# Substitutions in a helical minibinder against TcrX

The starting design was a 63-residue minibinder that laid two helices against the putative transcriptional regulatory protein TcrX from Planctomycetes bacterium Pla133.

Target: MLCSSGKEAPSASLEEIAMNAESDGGLGLIFVVDDEPMICELAVMALGRKGYQVEVASSVPEALERFKLLSSRLAAVIVDKNLPGSNGIDLIDTFRLTVPDLPALLISGELMTGDGSFTGPTAVVGKPFRLEELSATLAEVIARRGR

Starting binder: QDERRRYREAKRRFRRFLRKFRRYLAKRERDGDGDDLDEELERVFDELDDNKYEYLEALARRR

Predicted starting complex, target first:
């Protein structure tokens, strides 16, 4: 490798490396909010395998703090409906004050009719769920953004 | 009670397969891709998904 030839395209080299790595966000950045640590870890690994970048938060205060840094890059959020001291739907509504068309996947242990007053693209996955169901539903809700 | 024991067992199994899956992913990163490793990874992933499902069921029944 010649040092002088590498100086001219540092940004091109970075983009080339990024496009060759699936963990570099080929499908987009997903933000997962769930107070169960093992579910967060699973989401990182399982969605990462699918080609998503994944960030997690295990509480509403952490989620609000991290969302400030992530919001412009998010492809979607996945939020557990039951969070300590809060409702996951309220959290999604809060995120959408900044990103009105943010795709959201709500994980719920209760049957939901889907006729709630959602202000943006929203899908619901019941508990217990299969990972194939989660990933397929995620891709579907992302596809509805801005349309 | 039996439901608390079932919950703890399901949680322990889920944690065990989560660690196993992480180890297989790390091995793939270190050794590179391969058909045999990818097949094993897929099998471990399916087992992890089964144990996660059972954990979530047990959690729901615990109330």
């Amino acid at each position: 490798m010649l040092c002088s030839s590498g100086k001219e395209a540092p940004s091109a080299s970075l983009e080339e490396i990024a496009m060759n790595a699936e963990s570099d966000g080929g499908l987009g950045l997903i933000f997962v909010v769930d107070d169960e640590p093992m579910i967060c870890e699973l989401a990182v690994m399982a969605l990462g395998r699918k080609g998503y970048q994944v960030e997690v938060a295990s509480s509403v205060p952490e989620a609000l703090e991290r969302f400030k840094l992530l919001s412009s890059r998010l492809a979607a959020v996945i939020v557990d409906k039951n969070l300590p001291g809060s409702n996951g739907i309220d959290l999604i509504d809060t995120f959408r004050l900044t990103v009105p068309d943010l795709p959201a996947l709500l994980i719920s242990g209760e049957l939901m009719t889907g006729d709630g007053s959602f202000t943006g693209p929203t899908a619901v996955v019941g508990k217990p769920f299969r990972l194939e169901e989660l990933s397929a539903t995620l891709a579907e809700v992302i596809a509805r953004r801005g349309r | 009670q039996d439901e608390r024991r079932r919950y703890r067992e399901a949680k322990r199994r889920f944690r065990r397969f989560l660690r196993k899956f992480r180890r297989y992913l790390a091995k793939r990163e270190r050794d590179g891709d391969g058909d045999d490793l990818d097949e094993e990874l897929e099998r471990v992933f399916d087992e992890l998904d089964d144990n996660k499902y059972e954990y979530l069921e047990a959690l729901a029944r615990r109330r």

The binder's first helix covered a hydrophobic stretch of target helix, including M38, I39, L42 and M45. Its second reached target E36 and the segment from P128 to L131, and served with the first to enclose target L42. All structures and outcomes here were computed, and none was measured in a lab.

Each mutant was compared with the baseline, the best design up to that point. Substitutions always refer to the binder.

## E42→Y / Y55→N / E57→I

Binder E42 grazed target R49, Y55 hydrogen-bonded to target E36 and lay against M38, and E57 rested on target P128. Predicted affinity fell sharply, and no reliable binding mode emerged. Asparagine may have been too short to replace the tyrosine, though any of the three substitutions could have contributed.

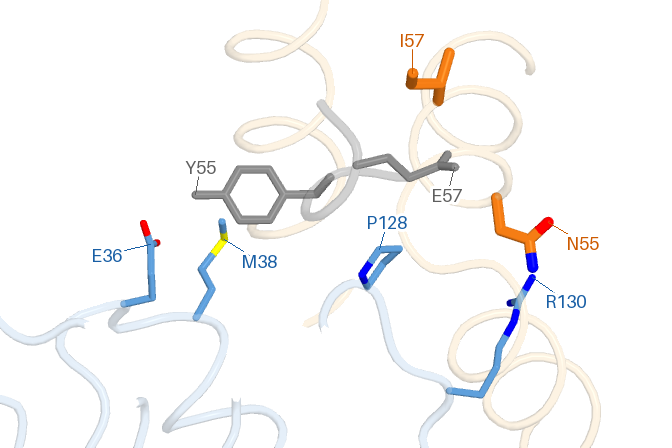
Y55→N and E57→I near target E36, M38, P128 and R130, with old side chains in gray, new ones in orange and target residues in blue. Only one of the repeated predictions is pictured each time, with dashes for its possible hydrogen bonds; the description keeps to bonds found in a majority of the models.

## F45→V / D49→N

Both binder residues touched target L131: F45 also reached A46, while D49 lay along R130 and hydrogen-bonded to the L131 backbone. The result was a large fall in predicted affinity. The binder shifted, putting V45 on target P128 and N49 on K127. Losing the ring, the charge or both probably loosened the original hold.

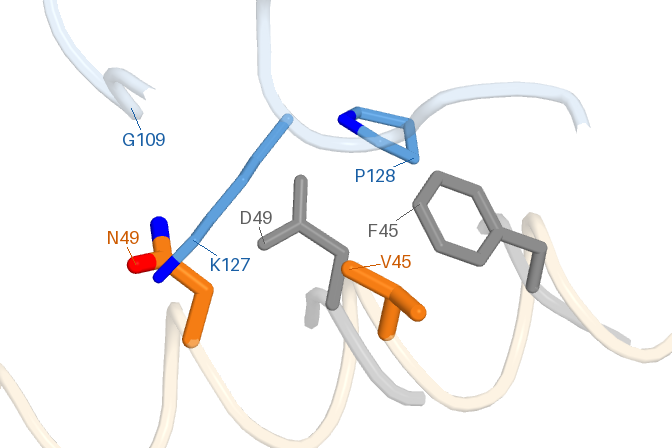
F45→V and D49→N with target G109, K127 and P128.

## F14→L / D50→R

Binder F14 sat on target M38, I39 and L42, and D50 formed a salt bridge with target R130. Predicted affinity dropped steeply, leaving the binder's placement uncertain. Leucine offered less hydrophobic surface, and arginine could have turned attraction to R130 into repulsion.

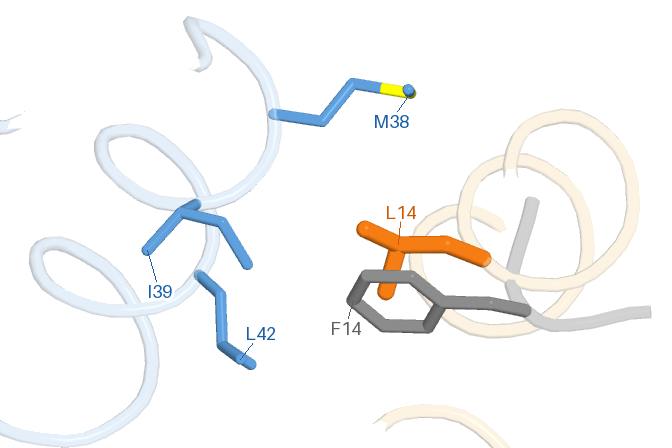
F14→L beside target M38, I39 and L42.

## F14→V / F45→M / D49→E

This mutant replaced binder F14, on the target's M38 patch, along with F45 and D49, both against target L131. Predicted affinity fell far below the baseline, with no dependable pose. Removing an aromatic ring from each helix may have cost too much packing, and the longer glutamate may have missed the backbone hydrogen bond.

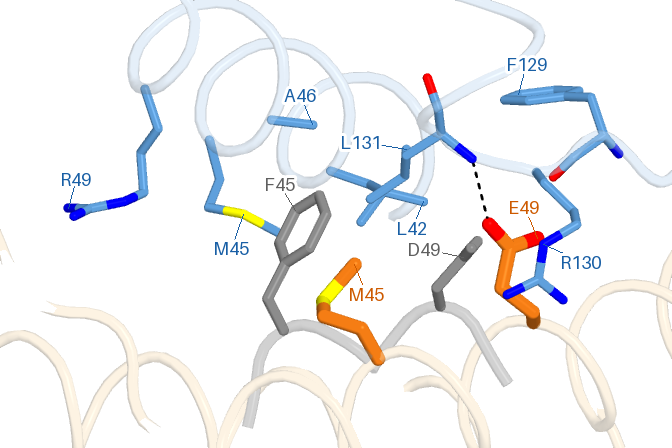
D49→E and F45→M near target A46, R49, R130 and L131.

## E42→P / Y55→R

Binder E42 only brushed target R49, whereas Y55 engaged target E36 and M38. A severe fall in predicted affinity followed, and the complex could not be modelled with confidence. Arginine could in principle pair with E36, but the tyrosine ring was gone and proline likely disturbed the second helix.

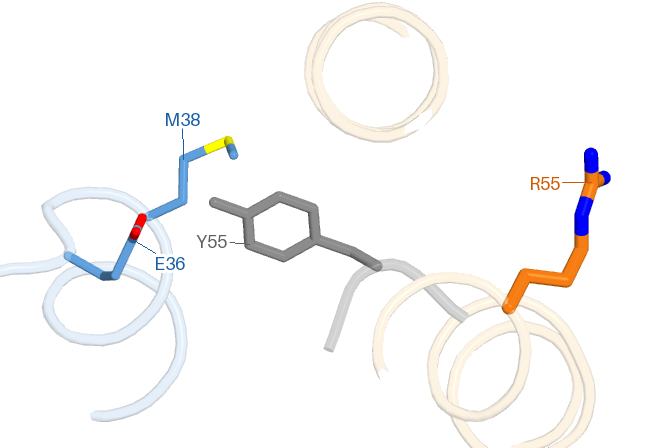
Y55→R beside target E36 and M38.

## R15→Y / L41→Y / L48→W

Binder R15 leaned on target M38, L41 skimmed target R49, and L48 met target L42. Predicted affinity fell heavily, and no convincing pose was found. Three added aromatics may have crowded the interface or the space between the binder's helices.

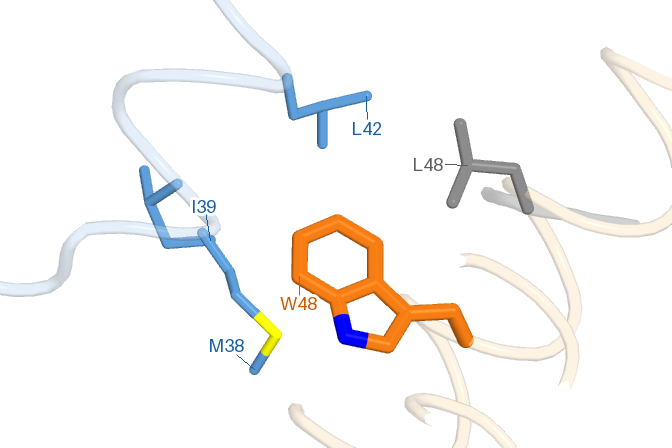
L48→W near target M38, I39 and L42.

## F14→A / R15→K

These binder neighbors shared target M38, with F14 extending to I39 and L42. The mutant's predicted affinity was much lower and its position unresolved. Lysine kept the charge, so I would suspect the gap left by alanine, although the two were not separated.

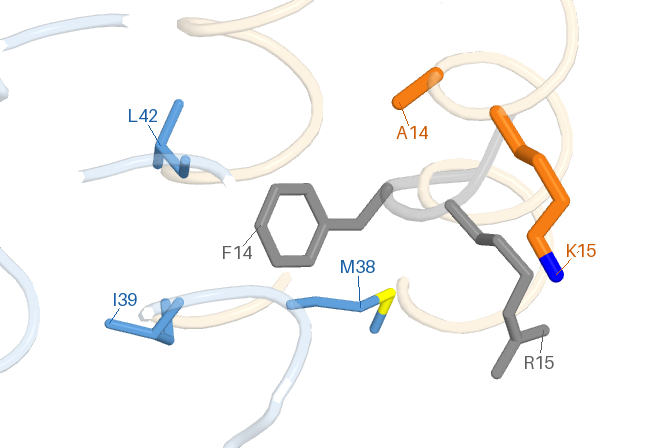
F14→A and R15→K beside target M38, I39 and L42.

## L48→F / K52→H / E57→D

Binder L48 touched target L42, and E57 touched target P128. K52 stretched across target I39, L42, F129 and L131 and hydrogen-bonded to the F129 backbone. Predicted affinity plunged, with no trustworthy arrangement of the chains. Two rigid rings near target L42 may have been difficult to accommodate.

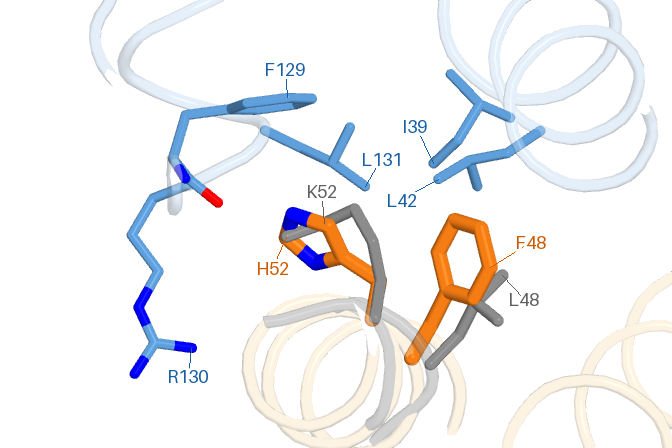
K52→H and L48→F with target I39, L42, F129, R130 and L131.

## F14→Y / R22→K

Binder F14 covered the target's M38 patch, while R22 paired with target E41 and lay over M45. Conservative as both substitutions were, predicted affinity fell a long way and the pose became uncertain. A hydroxyl could be costly to bury in that patch, and lysine might not reproduce arginine's salt-bridge geometry.

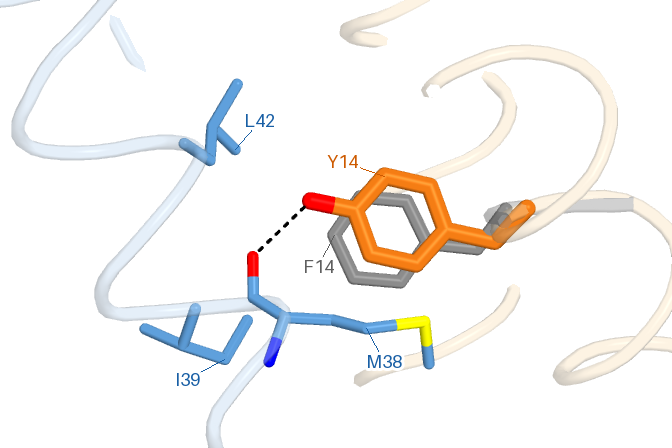
F14→Y against target M38, I39 and L42.

## R22→S / D49→Y / Y53→M

Binder R22 supplied the salt bridge to target E41, D49 held the target's L131 backbone, and Y53 spanned target P128, F129 and R130. Predicted affinity fell drastically. In a different pose, S22 hardly reached target M45, Y49 hydrogen-bonded to the target's G109 backbone and touched K127, and M53 had no consistent partner. The new contacts apparently could not replace those lost.

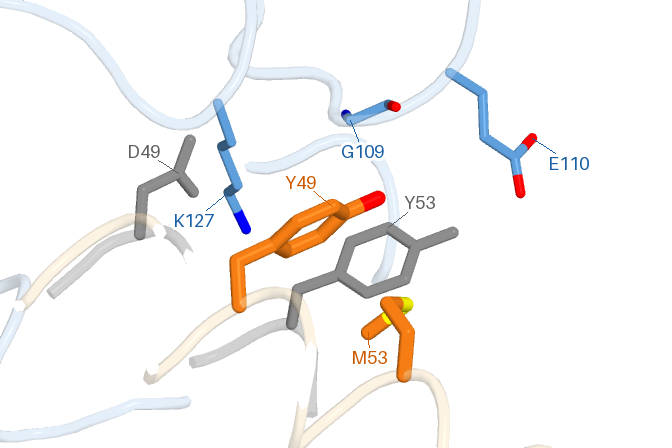
D49→Y and Y53→M near target G109, E110 and K127.

## R22→I / E42→Y / Y55→R

Binder R22 and Y55 engaged target E41 and E36 respectively, while E42 lightly touched target R49. There was a steep fall in predicted affinity and no credible pose. Isoleucine could not pair with E41, which may have compounded the loss of Y55.

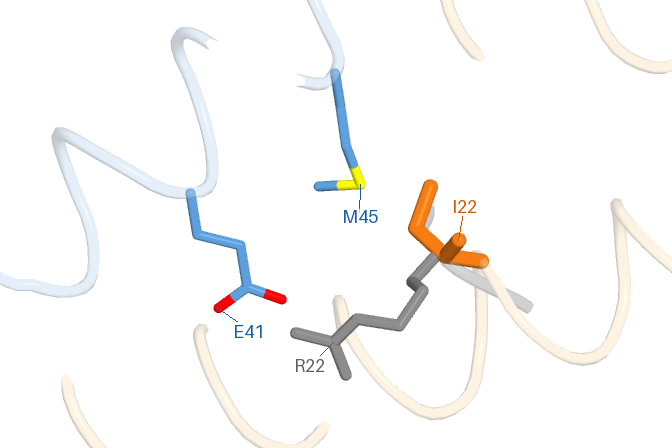
R22→I beside target E41 and M45.

## L25→I / L59→K

Binder L25 lay on target M45 and R49, and L59 had no regular contact with the target. Predicted affinity rose, and this mutant became the baseline. K59 formed a salt bridge with target E36, while I25 lost steady contact. Binder E42 also gained a salt bridge with target R49, and Y55 came off target M38. The added charge pairs plausibly outweighed the lost packing, but neither substitution was tested alone.

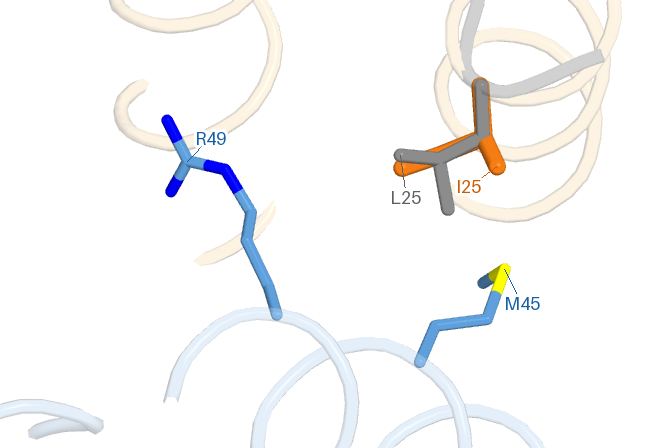
L25→I near target M45 and R49.

## I25→R / A58→W

Neither binder I25 nor A58 consistently touched the target. Even so, predicted affinity fell sharply, without a reliable pose. The old contacts did not explain this; repulsion from nearby target R49 and tryptophan's bulk were both possibilities.

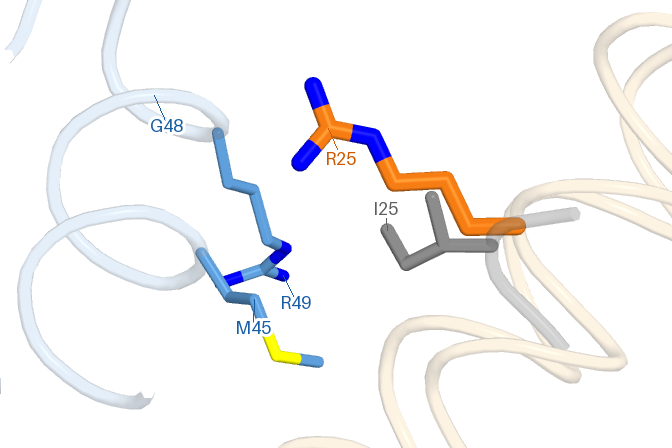
I25→R near target M45, G48 and R49.

## F17→A / K52→S / E57→K

Binder F17 made no steady target contact, and E57 by now only grazed target P128. K52 touched target L42, F129 and L131 and retained its backbone hydrogen bond. Predicted affinity rose, so all three substitutions joined the baseline.

S52 touched only target L42, K57 settled against target P128, and A17 stayed off the interface. Binder L18 and R22 lost their packing on target M45, as did D49 on target R130. These contacts offered no clear explanation, though smaller side chains may have let the helices seat more comfortably.

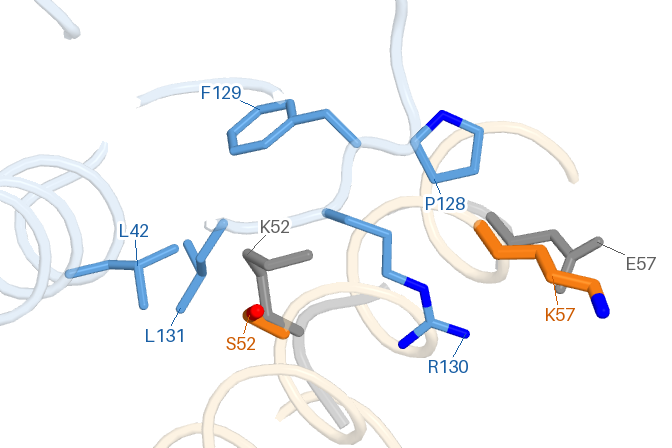
K52→S and E57→K with target L42, P128, F129, R130 and L131.

## F14→L / F45→E / D50→Q

Binder F14 still covered target M38, I39 and L42, F45 touched target A46, R49 and L131, and D50 paired with target R130. Predicted affinity fell. L14 kept only M38, E45 traded its packing for a salt bridge with R49, and Q50 made a hydrogen bond to R130 in place of the salt bridge. Binder F21 and L41 gained contact with target R49, but binder R28 brought a like charge close to it. Reduced hydrophobic coverage probably contributed to the fall.

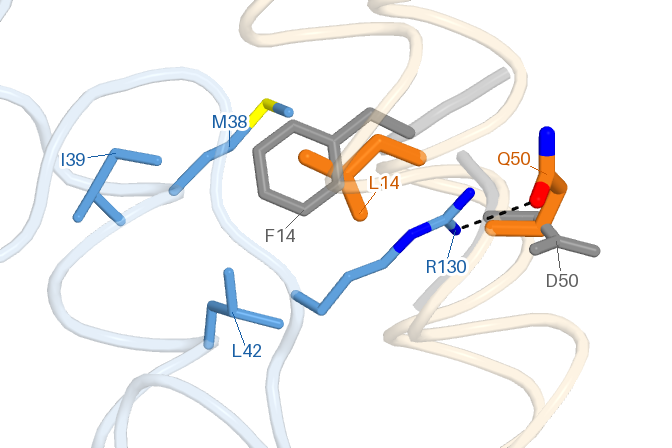
F14→L and D50→Q with target M38, I39, L42 and R130.

## R23→E / E42→A

Binder R23 had no steady target partner, and E42 was again only brushing target R49. Predicted affinity held roughly level, and the baseline was kept. E23 remained off the interface and A42 still grazed R49, suggesting that neither original side chain mattered much in this baseline.

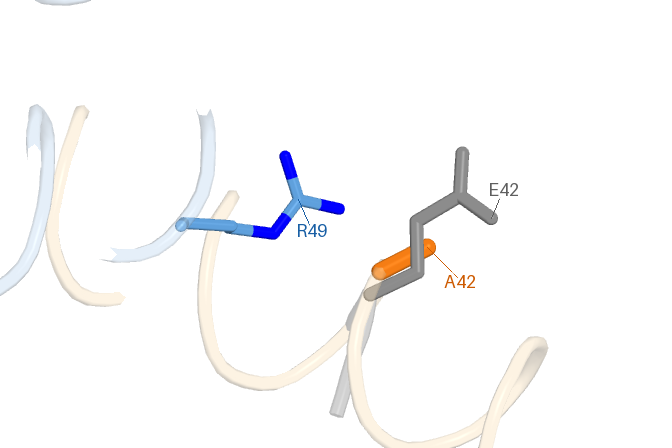
E42→A beside target R49.

## The final design and what TcrX favors

The best design carried F17→A / L25→I / K52→S / E57→K / L59→K. Its interface was confidently modelled, and its predicted affinity was far above that of the start.

Final binder: QDERRRYREAKRRFRRALRKFRRYIAKRERDGDGDDLDEELERVFDELDDNSYEYLKAKARRR

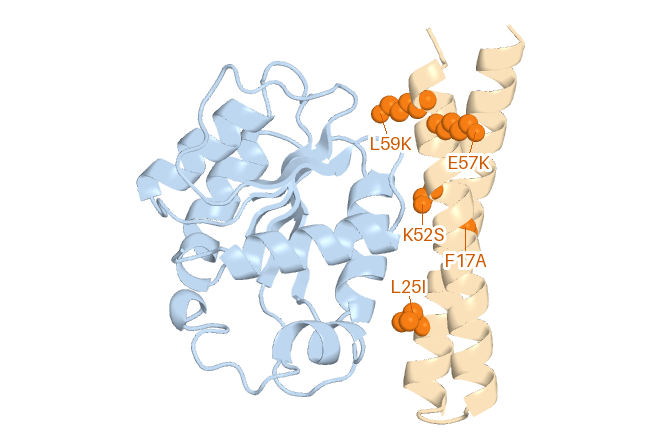
The final complex, with the target pale blue, the binder pale orange and side chains that differ from the start as orange spheres.

The predictions favored hydrophobic coverage of target M38, I39 and L42, supplied by binder F14, L18 and L48. Binder F21 covered target M45, F45 covered target A46 and L131, and Y53 and L56 lay on target P128 and F129. Around these, they favored complementary polar groups: binder R22 for target E41, Y55 and K59 for target E36, and D49 and D50 for target R130, with D49 also holding the L131 backbone. A small serine was accommodated at binder position 52.

Predicted affinity fell in every mutant that replaced binder F14, R22, F45, L48, D49, D50 or Y55. Those substitutions always came with others, so individual blame remained uncertain. On that evidence, the predictions favored keeping these residues and avoiding extra bulk near target L42, positive charge facing target R49 or R130, and proline within a binder helix.